Tuning an antibody against a Parcubacteria nucleotidyltransferase domain protein

The target is a polymerase beta nucleotidyltransferase domain-containing protein from the Parcubacteria group, and the sequence here may be just one domain of it. The site combines a helix bearing both hydrophobic and acidic side chains, the loop leading into it, and the protein's N-terminal segment.

Target sequence: MKKPLIIAFGSQVSGIATPASDFDFGVLEKNPLSLADRVAISEHISKKLKLNEDKIDLVDLSSASPLLGFQVAKNGKLIDGERFDFIRFKVRAFKNYADTAKFRRLREKIMLKNHLSRRISVPRKNR

Starting antibody Fv: VH: EVQLVQSGAEVKKPGSSVKVSCKASGGTFSSTAISWVRQAPGQGLEWMGAIFVAFDTTNYAQKFQGRVTITADESTSTAYMELSSLRSEDTAVYYCARRLMGSDHLDYWGQGTLVTVSS VL: NFMLTQPHSVSESPGKTVTISCTRSSGSIGSNYVQWYQQRPGSAPTTVIYEDNKRPSGVPDRFSGSIDSSSNSASLTISGLKTEDEADYYCQSLGTTGRTTIFGGGTKLTVL

The two are predicted to dock like this:
Amino acid sequence: MKKPLIIAFGSQVSGIATPASDFDFGVLEKNPLSLADRVAISEHISKKLKLNEDKIDLVDLSSASPLLGFQVAKNGKLIDGERFDFIRFKVRAFKNYADTAKFRRLREKIMLKNHLSRRISVPRKNR
Amino acid sequence: EVQLVQSGAEVKKPGSSVKVSCKASGGTFSSTAISWVRQAPGQGLEWMGAIFVAFDTTNYAQKFQGRVTITADESTSTAYMELSSLRSEDTAVYYCARRLMGSDHLDYWGQGTLVTVSS
Amino acid sequence: NFMLTQPHSVSESPGKTVTISCTRSSGSIGSNYVQWYQQRPGSAPTTVIYEDNKRPSGVPDRFSGSIDSSSNSASLTISGLKTEDEADYYCQSLGTTGRTTIFGGGTKLTVL
């Protein structure tokens, strides 16, 4: 992979975005994204798509859950990077999702039984 | 082995411009940022700006905004720094340095280019 | 943006331990990774510590880095000091927005 992949997904792809909505982008690179990488990529997307940087939400696909990877692969649109690399990403994401489906269904069953509060996410430390 | 090779020393008159090149070899170029850092005689390191090569995204230190232009040519794996309206206080060694995507540090440095601005 | 302040010079004898400080003027030192570079006269800088406390391959383990949130500073510690360690040392981190790079003023280490 010669260039990073940038894939739009979420509400802006579905056409349900509101003025308050963030614009979700998955990024795939060989190494996990550093702070400097995230800033440079947000700046690039802002210029390319004429978006306010404050509205850009980046997801590092190298560490994405199988479900998130699948959603990005299924519904995402390629913004930047090589098309061959995007196809390769999609194949890997579908396979990973299928290979892990048993553990997700077990987790869903446990969550429904226990009626536990869901954590939406834990904010990432800036480091 | 990754290597950054810079263009040779230059002597310039005040008011002119200089363009220093930095050719990368032995590694990826597109997934890097190239920083330019200068060092006046007997002084410390001063960051001037950087380009994220894959996206042609530049950032400049406020001190140099408007005088510096940083570019990259992926086909030759070469970054450039152009500094305009030269003054005697711009006399310095100019370094290029690489940041690989995934890291915040400058892991490889060019040999430096002495630019002398004399009246 | 903020400043990174280093002592102008430090000196110590061979075999001893020296610590070079890097104090951040505003915002938390822990917000951005701190790097340390060594520069010998006439040479380009080289990395001795990155990501606060990690050593690149080839850097001896007598070089160590640390963060002290109470003093809002990073430190480079060189134990078992050798004459070859005589150099200028610079700390570095990203600026507050992550768009710029901030260097400390540099510290001249003399080994007597």
């Amino acid at each position: 992979m010669k260039k990073p992949l940038i894939i739009a997904f979420g509400s802006q792809v579905s056409g349900i975005a509101t003025p308050a909505s963030d614009f979700d982008f998955g990024v795939l690179e060989k190494n996990p994204l550093s702070l400097a990488d995230r800033v440079a990529i947000s700046e690039h997307i802002s210029k390319k798509l004429k978006l306010n940087e404050d509205k850009i939400d980046l997801v590092d696909l190298s560490s994405a859950s199988p479900l998130l990877g699948f959603q990005v692969a299924k519904n995402g649109k390629l913004i930047d990077g090589e098309r061959f690399d995007f196809i390769r990403f999609k194949v890997r994401a579908f396979k990973n999702y299928a290979d892990t489906a048993k553990f997700r269904r077990l987790r869903e069953k446990i969550m429904l039984k226990n009626h536990l509060s869901r954590r939406i996410s834990v904010p990432r430390k800036n480091r | 082995e990754v290597q950054l090779v810079q263009s040779g020393a230059e002597v310039k008159k005040p008011g002119s411009s200089v363009k220093v090149s930095c050719k990368a070899s032995g590694g990826t170029f597109s997934s890097t940022a190239i920083s330019w850092v200068r060092q006046a005689p007997g002084q410390g390191l001063e960051w001037m700006g950087a380009i994220f090569v894959a996206f042609d995204t530049t950032n400049y230190a406020q001190k140099f905004q408007g005088r510096v232009t940083i570019t990259a040519d992926e086909s030759t794996s070469t970054a450039y720094m152009e500094l305009s309206s030269l003054r005697s206080e711009d006399t310095a060694v100019y370094y290029c340095a690489r940041r690989l995507m995934g890291s915040d540090h400058l892991d490889y440095w060019g040999q430096g280019t002495l630019v002398t601005v004399s009246s | 943006n903020f400043m990174l302040t280093q002592p102008h010079s430090v000196s110590e004898s061979p075999g001893k331990t020296v610590t070079i400080s890097c104090t951040r003027s505003s915002g938390s030192i822990g917000s951005n990774y701190v790097q340390w570079y060594q520069q010998r006269p006439g040479s380009a800088p080289t990395t001795v510590i990155y990501e606060d406390n990690k050593r690149p391959s080839g850097v001896p383990d007598r070089f160590s880095g640390s963060i002290d949130s109470s003093s809002n500073s990073a430190s480079l510690t060189i134990s078992g000091l050798k004459t070859e360690d005589e150099a200028d040392y610079y700390c570095q981190s990203l600026g507050t927005t992550g768009r710029t790079t901030i260097f400390g003023g540099g510290t001249k280490l003399t080994v007597l």

All structures and binding effects described here are computed, and none has been checked by experiment. Antibody residues carry H: for the heavy chain or L: for the light chain, while target residues have no prefix. Numbering runs sequentially along each chain rather than following an antibody scheme.

In the starting model, H:Phe55 lies against Pro4, Ile6, Ile41 and His44, and H:Met101 against Pro4, Glu29 and Asp37. H:Arg99 forms a salt bridge with Asp37, while L:Arg99 pairs with Glu43 and Glu53. Each candidate is built on and compared with the reference, meaning the best design so far.

Q: What does H:S30F/L:D52N, in CDR-H1 and CDR-L2, do to the starting design?

A: Predicted affinity decreases sharply, and the model finds no reliable placement for the antibody. H:Ser30 only grazes Lys2 in the reference and L:Asp52 has no lasting contact, so the contacts do not explain the loss.

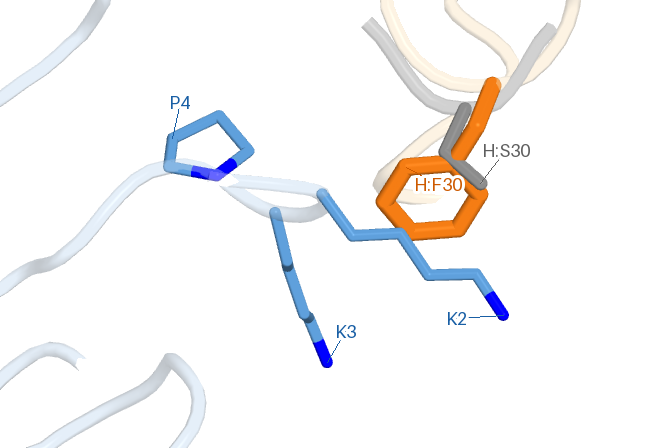
H:S30F is shown near Lys2, Lys3 and Pro4, with the old side chain gray, the new one orange and target residues blue. Only one of the repeated predictions is pictured each time, with dashes for its possible hydrogen bonds; a bond that most other predictions lack is treated as absent in the text.

Q: How does H:G102R/L:T97V/L:G98I, in CDR-H3 and CDR-L3, fare?

A: It comes out far behind in the prediction, with no dependable binding geometry. In the reference, the H:Gly102 backbone hydrogen-bonds to Asp37, and both light-chain positions skim the helix around Val39. Large side chains in place of glycines may crowd the interface or distort the loops, though no edit is isolated.

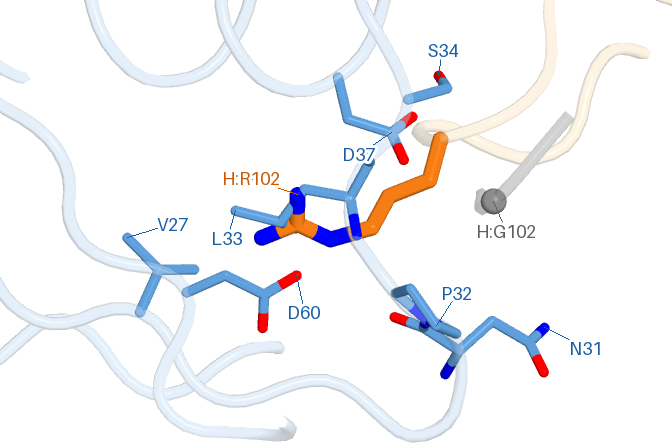
H:G102R is overlaid on the reference pose, near Leu33, Ser34 and Asp37.

Q: What happens with H:M101W/H:S103R/L:T97S, in the same loops?

A: The modelled interaction gets weaker. Tryptophan keeps methionine's partners and also reaches Ile41, while the other edited positions stay marginal. H:Arg99, however, loses its contact with Ala36, which may reflect a shift in CDR-H3.

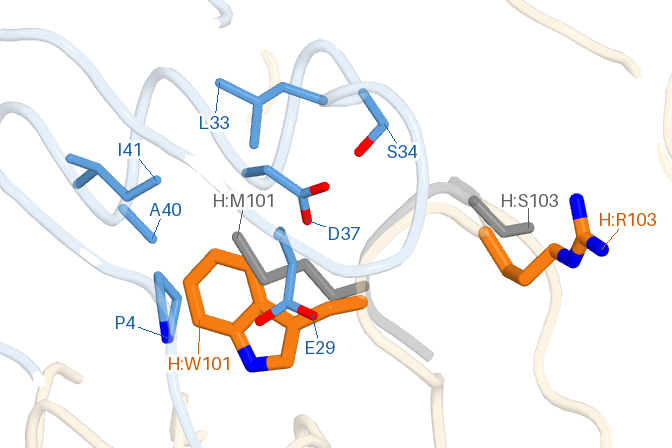
H:M101W/H:S103R is shown with Pro4, Glu29, Ser34, Asp37 and Ile41.

Q: Where does H:F52I/H:G102S/L:R99K land?

A: It is much less likely to bind, by the model, and its placement is uncertain. The edits affect CDR-H2 packing on Ala40, the glycine bonded to Asp37, and the CDR-L3 arginine spanning Glu43 and Glu53. Lysine keeps the charge but lacks arginine's broad hydrogen-bonding head, although any of these edits could be responsible.

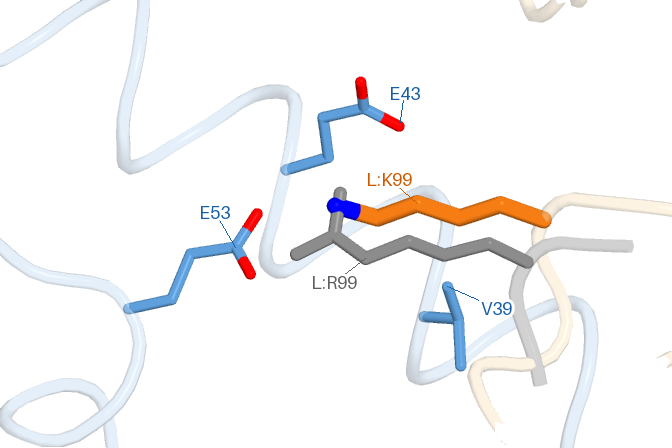
L:R99K is shown beside Val39, Glu43 and Glu53.

Q: What about H:N59H alone, in CDR-H2?

A: Predicted affinity increases, and this candidate becomes the reference. Histidine retains the hydrogen bond to Glu43 and also rests against that residue. H:Phe52 gains contact with Ala36 and H:Thr57 with Ala40, while H:Arg99 leaves Ala36 and H:Asp104 loses its bond to Ser34. A closer fit of CDR-H2 along the helix may outweigh those losses.

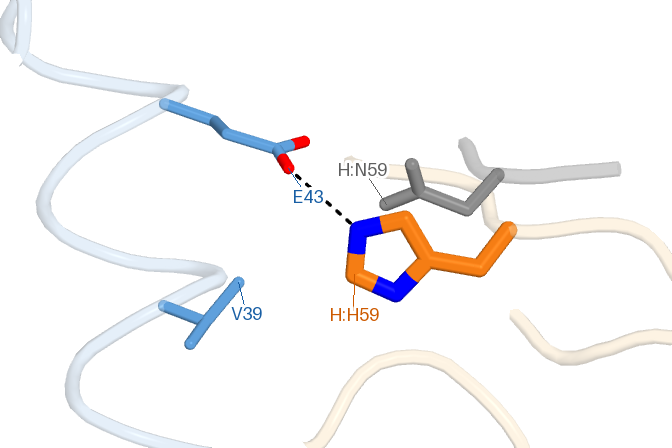
H:N59H is shown beside Val39 and Glu43.

Q: How does H:M101W/L:Y33F/L:T97S compare?

A: It is predicted to weaken binding. In CDR-L1, L:Tyr33 touches and hydrogen-bonds to Arg127, whereas phenylalanine, lacking the hydroxyl, holds no stable contact. Tryptophan again reaches Ile41 and L:Ser97 stays peripheral. H:Asp104 regains Ser34 but H:Thr57 loses Ala40, leaving several possible causes.

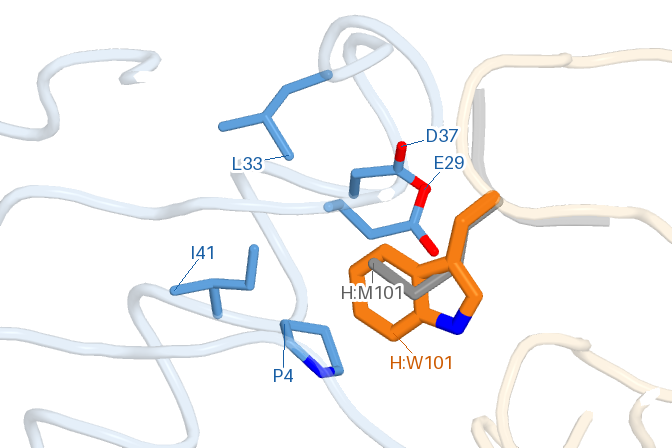
H:M101W is shown among Pro4, Glu29, Leu33, Asp37 and Ile41.

Q: And H:S31N/H:M101W/L:T97S?

A: This candidate falls far behind in the prediction. Like serine, asparagine in CDR-H1 bonds to Glu29 and the Lys2 backbone, the latter through its own backbone. The other edits behave as before, and H:Thr57 again loses Ala40. These modest changes hardly account for the size of the drop.

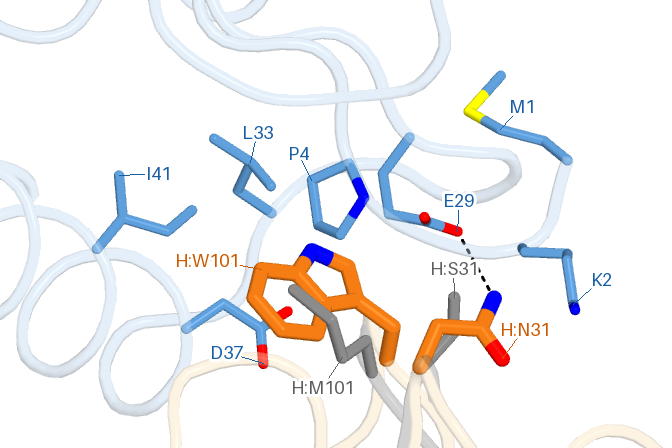
H:S31N/H:M101W is shown with Lys2, Pro4, Glu29, Asp37 and Ile41.

Q: What follows from H:F55N, in CDR-H2?

A: The modelled interaction gets much weaker, and no convincing complex emerges. Phenylalanine covers the largely hydrophobic patch of Pro4, Ile6, Ile41 and His44. Small, polar asparagine probably cannot bury that surface, suggesting that the ring is an anchor.

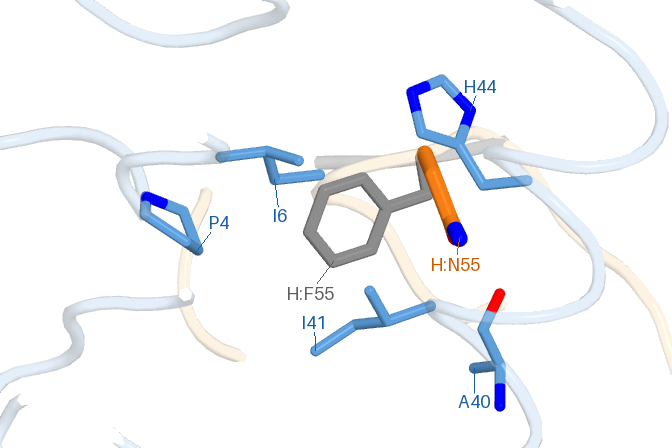
H:F55N is overlaid on the reference pose, facing Pro4, Ile6, Ile41 and His44.

Q: What is the effect of H:S31L?

A: Predicted affinity decreases. Leucine lies along Lys2, Lys3 and Pro4 but gives up serine's hydrogen bonds to Glu29 and the Lys2 backbone. Although H:Ser30 takes over the backbone bond, hydrophobic contact seems a poor trade for polar bonding here.

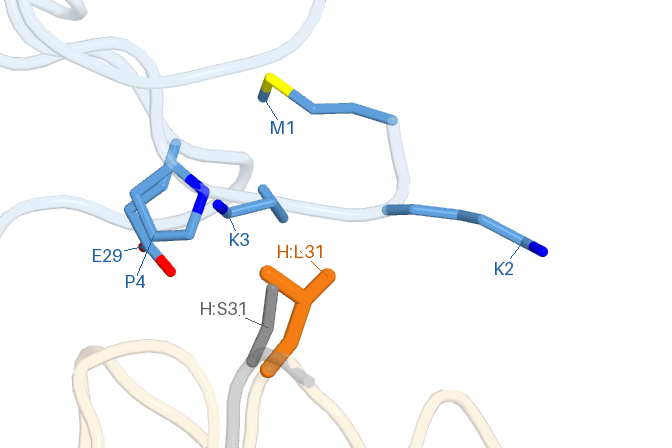
H:S31L is shown with Met1, Lys2, Lys3, Pro4 and Glu29.

Q: What does H:M101W do by itself?

A: It is predicted to weaken binding greatly. Tryptophan preserves the packing on Pro4, Glu29 and Asp37 and the backbone bond to Asn31, and adds Ile41, so lost contacts are no explanation. Perhaps the rigid indole strains a space that flexible methionine fits comfortably. This edit may also have burdened the earlier candidates containing it.

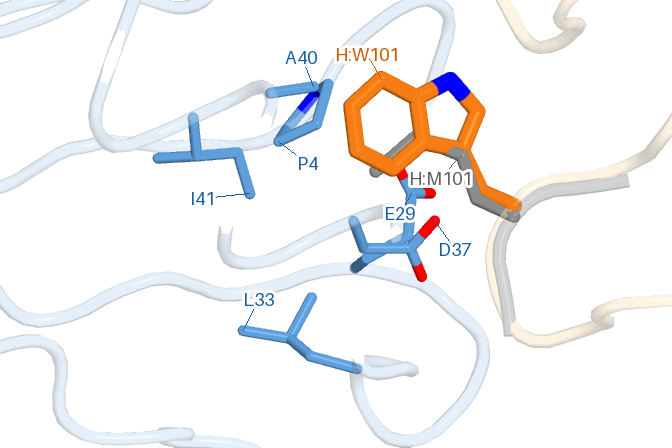
H:M101W is shown against Pro4, Glu29, Asp37, Ala40 and Ile41.

Q: How does H:S103Q/L:N32G/L:Y33P, in CDR-H3 and CDR-L1, turn out?

A: It comes out ahead in the prediction, and all three edits enter the reference. H:Gln103 makes a backbone hydrogen bond to Ser34, which serine only brushed. L:Gly32 and L:Pro33 just skim Leu35, and the tyrosine's hold on Arg127 is gone. H:Arg99 regains Ala36, H:Asp104 regains Ser34 and H:Ser30 bonds to the Lys2 backbone, while H:Phe52 and H:Thr57 shed helix contacts. CDR-H3 may be better seated, but no single edit can take the credit.

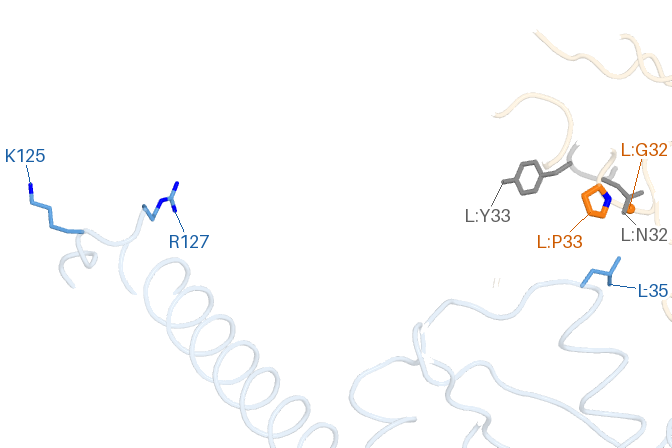
L:N32G/L:Y33P is shown with Leu35, Lys125 and Arg127.

Q: What comes of H:S31N/H:F55L/L:R99N?

A: The candidate is less likely to bind, by the model. Leucine holds much of the hydrophobic patch but misses Ile6, and neutral L:Asn99 forfeits the salt bridges to Glu43 and Glu53. Those losses plausibly outweigh gains such as a bond from H:Asn31 to the Met1 backbone.

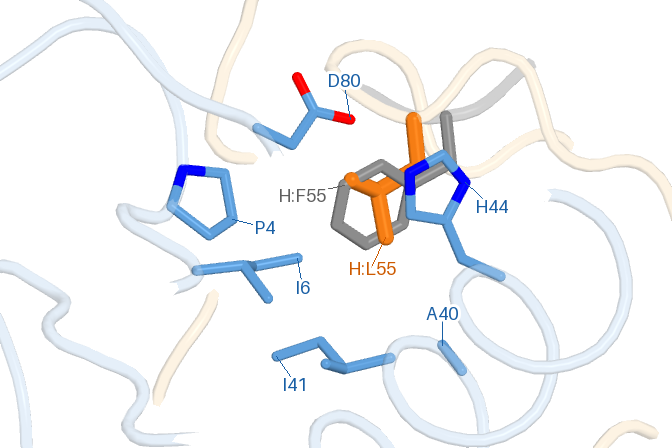
H:F55L is shown with Pro4, Ile6, Ile41, His44 and Asp80.

Q: Where does H:S31H/H:H59A/H:R99Y stand?

A: Predicted affinity is about unchanged, and the reference stays. H:Ser31 is only loosely engaged in this reference, whereas histidine bonds to Glu29 and the Met1 backbone and nestles against the N-terminus. Meanwhile, alanine drops the bond to Glu43, and tyrosine trades the Asp37 salt bridge for a bond to Ser34, which H:Gln103 and H:Asp104 release. Gains and losses may cancel.

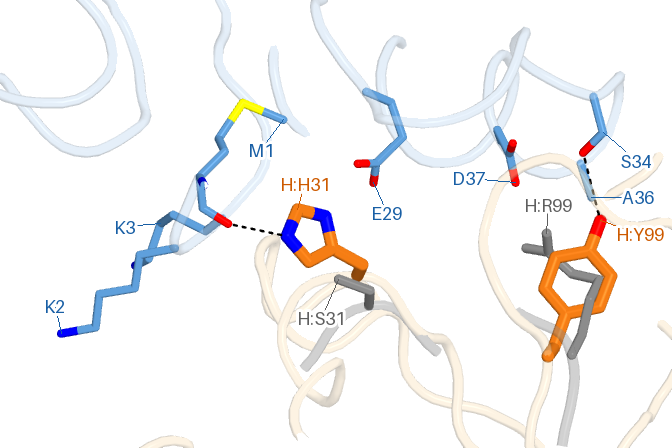
H:S31H/H:R99Y is shown with Met1, Lys3, Glu29, Ser34 and Asp37.

Q: How about H:A54V/H:M101W?

A: The modelled interaction weakens. Valine in CDR-H2 presses against Lys3 and Pro4, which alanine hardly reaches. Tryptophan adds Ile41 but now lacks the backbone bond to Asn31, and H:Phe55 loses Ile6. Extra bulk around Pro4 may be disturbing the existing fit.

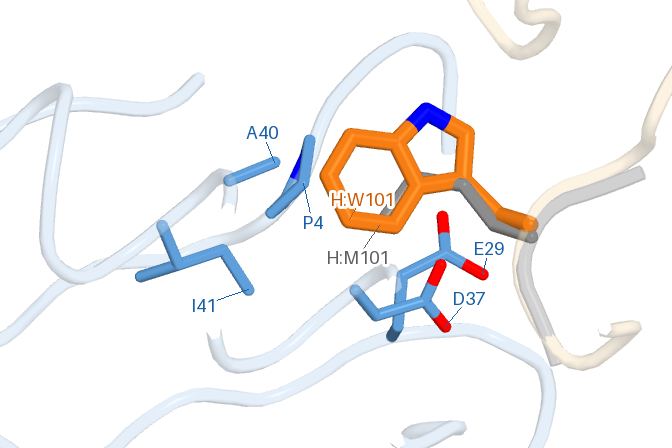
H:M101W is shown near Pro4, Glu29, Asp37 and Ile41.

Q: What does H:S31H/H:H59N yield?

A: It is predicted to strengthen binding and becomes the reference. H:His31 again bonds to Glu29 and the Met1 backbone, and it lies against Lys2, Lys3 and Glu29. The restored H:Asn59 keeps the bond to Glu43. H:Ser30 releases Lys2, but H:Ala54, H:Phe55 and H:Thr57 gain packing. Histidine may suit this spot by combining a ring with polar atoms, although its effect is not separated from the reversion.

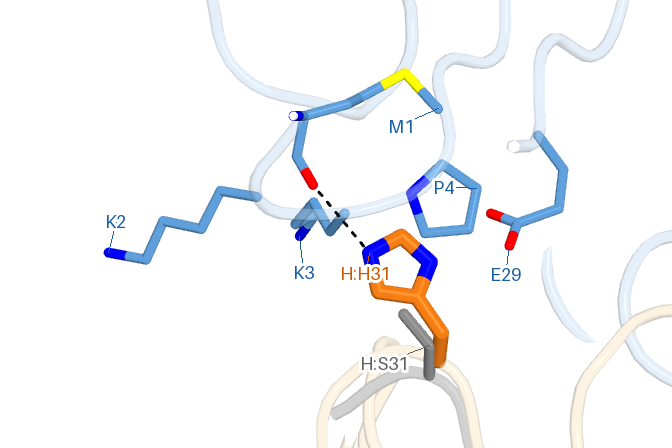
H:S31H is shown among Met1, Lys2, Lys3, Pro4 and Glu29.

Q: What happens with H:S30R/H:R99A/H:L100S?

A: Predicted affinity drops steeply. H:Arg30 brings a positive charge close to Lys3, alanine removes the Asp37 salt bridge and Ala36 contact, and H:Ser100 loses leucine's faint touch on Asn31. H:Met101 also leaves Pro4, and H:Phe55 leaves Asp80. Repulsion and lost charge pairing are both plausible causes.

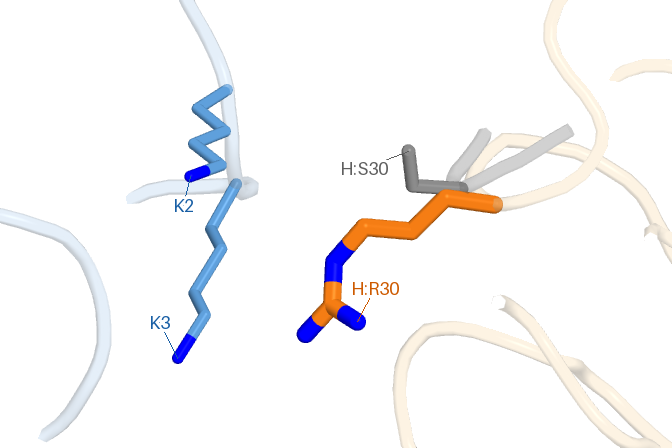
H:S30R is shown beside Lys2 and Lys3.

The best design overall is the reference produced by H:S31H/H:H59N. With H:Asn59 restored, it differs from the start by H:S31H/H:S103Q/L:N32G/L:Y33P. It comes out far ahead of the start in the prediction, and its interface is modelled with confidence.

Final sequence: VH: EVQLVQSGAEVKKPGSSVKVSCKASGGTFSHTAISWVRQAPGQGLEWMGAIFVAFDTTNYAQKFQGRVTITADESTSTAYMELSSLRSEDTAVYYCARRLMGQDHLDYWGQGTLVTVSS VL: NFMLTQPHSVSESPGKTVTISCTRSSGSIGSGPVQWYQQRPGSAPTTVIYEDNKRPSGVPDRFSGSIDSSSNSASLTISGLKTEDEADYYCQSLGTTGRTTIFGGGTKLTVL

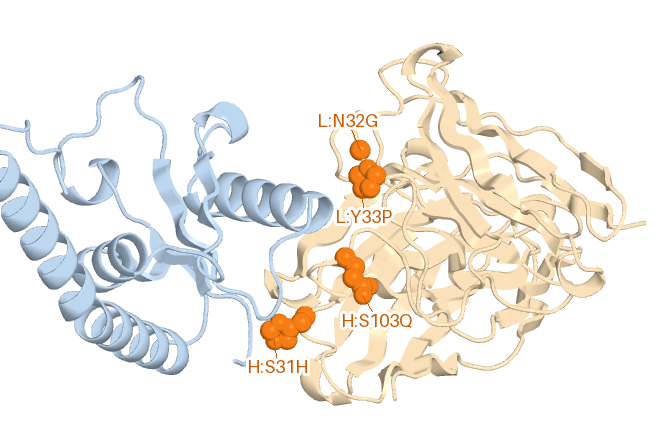
The whole final complex is shown with the target pale blue, the antibody pale orange and side chains that differ from the start as orange spheres.

Against this target, the predictions favor hydrophobic side chains of the appropriate size: phenylalanine at H:55 over Pro4, Ile6 and His44, and flexible methionine at H:101, with H:Phe52 and L:Leu94 lying along the helix. Around them, the favored design meets the acidic residues with H:Arg99 at Asp37, L:Arg99 at Glu43 and Glu53, and a hydrogen-bonding asparagine at H:59, where histidine also serves. A polar ring at H:31 engages Glu29 and the N-terminus, while H:Gly102, H:Gln103 and H:Asp104 bond around the start of the helix. The contact with Arg127 appears dispensable.

The clearest things to avoid, by the model, are asparagine at H:55, tryptophan at H:101 and leucine at H:31. Combined edits also caution against replacing H:Gly102, removing salt bridges without compensation, or placing positive charge beside Lys3. A side chain that touches more of this target does not necessarily raise predicted affinity.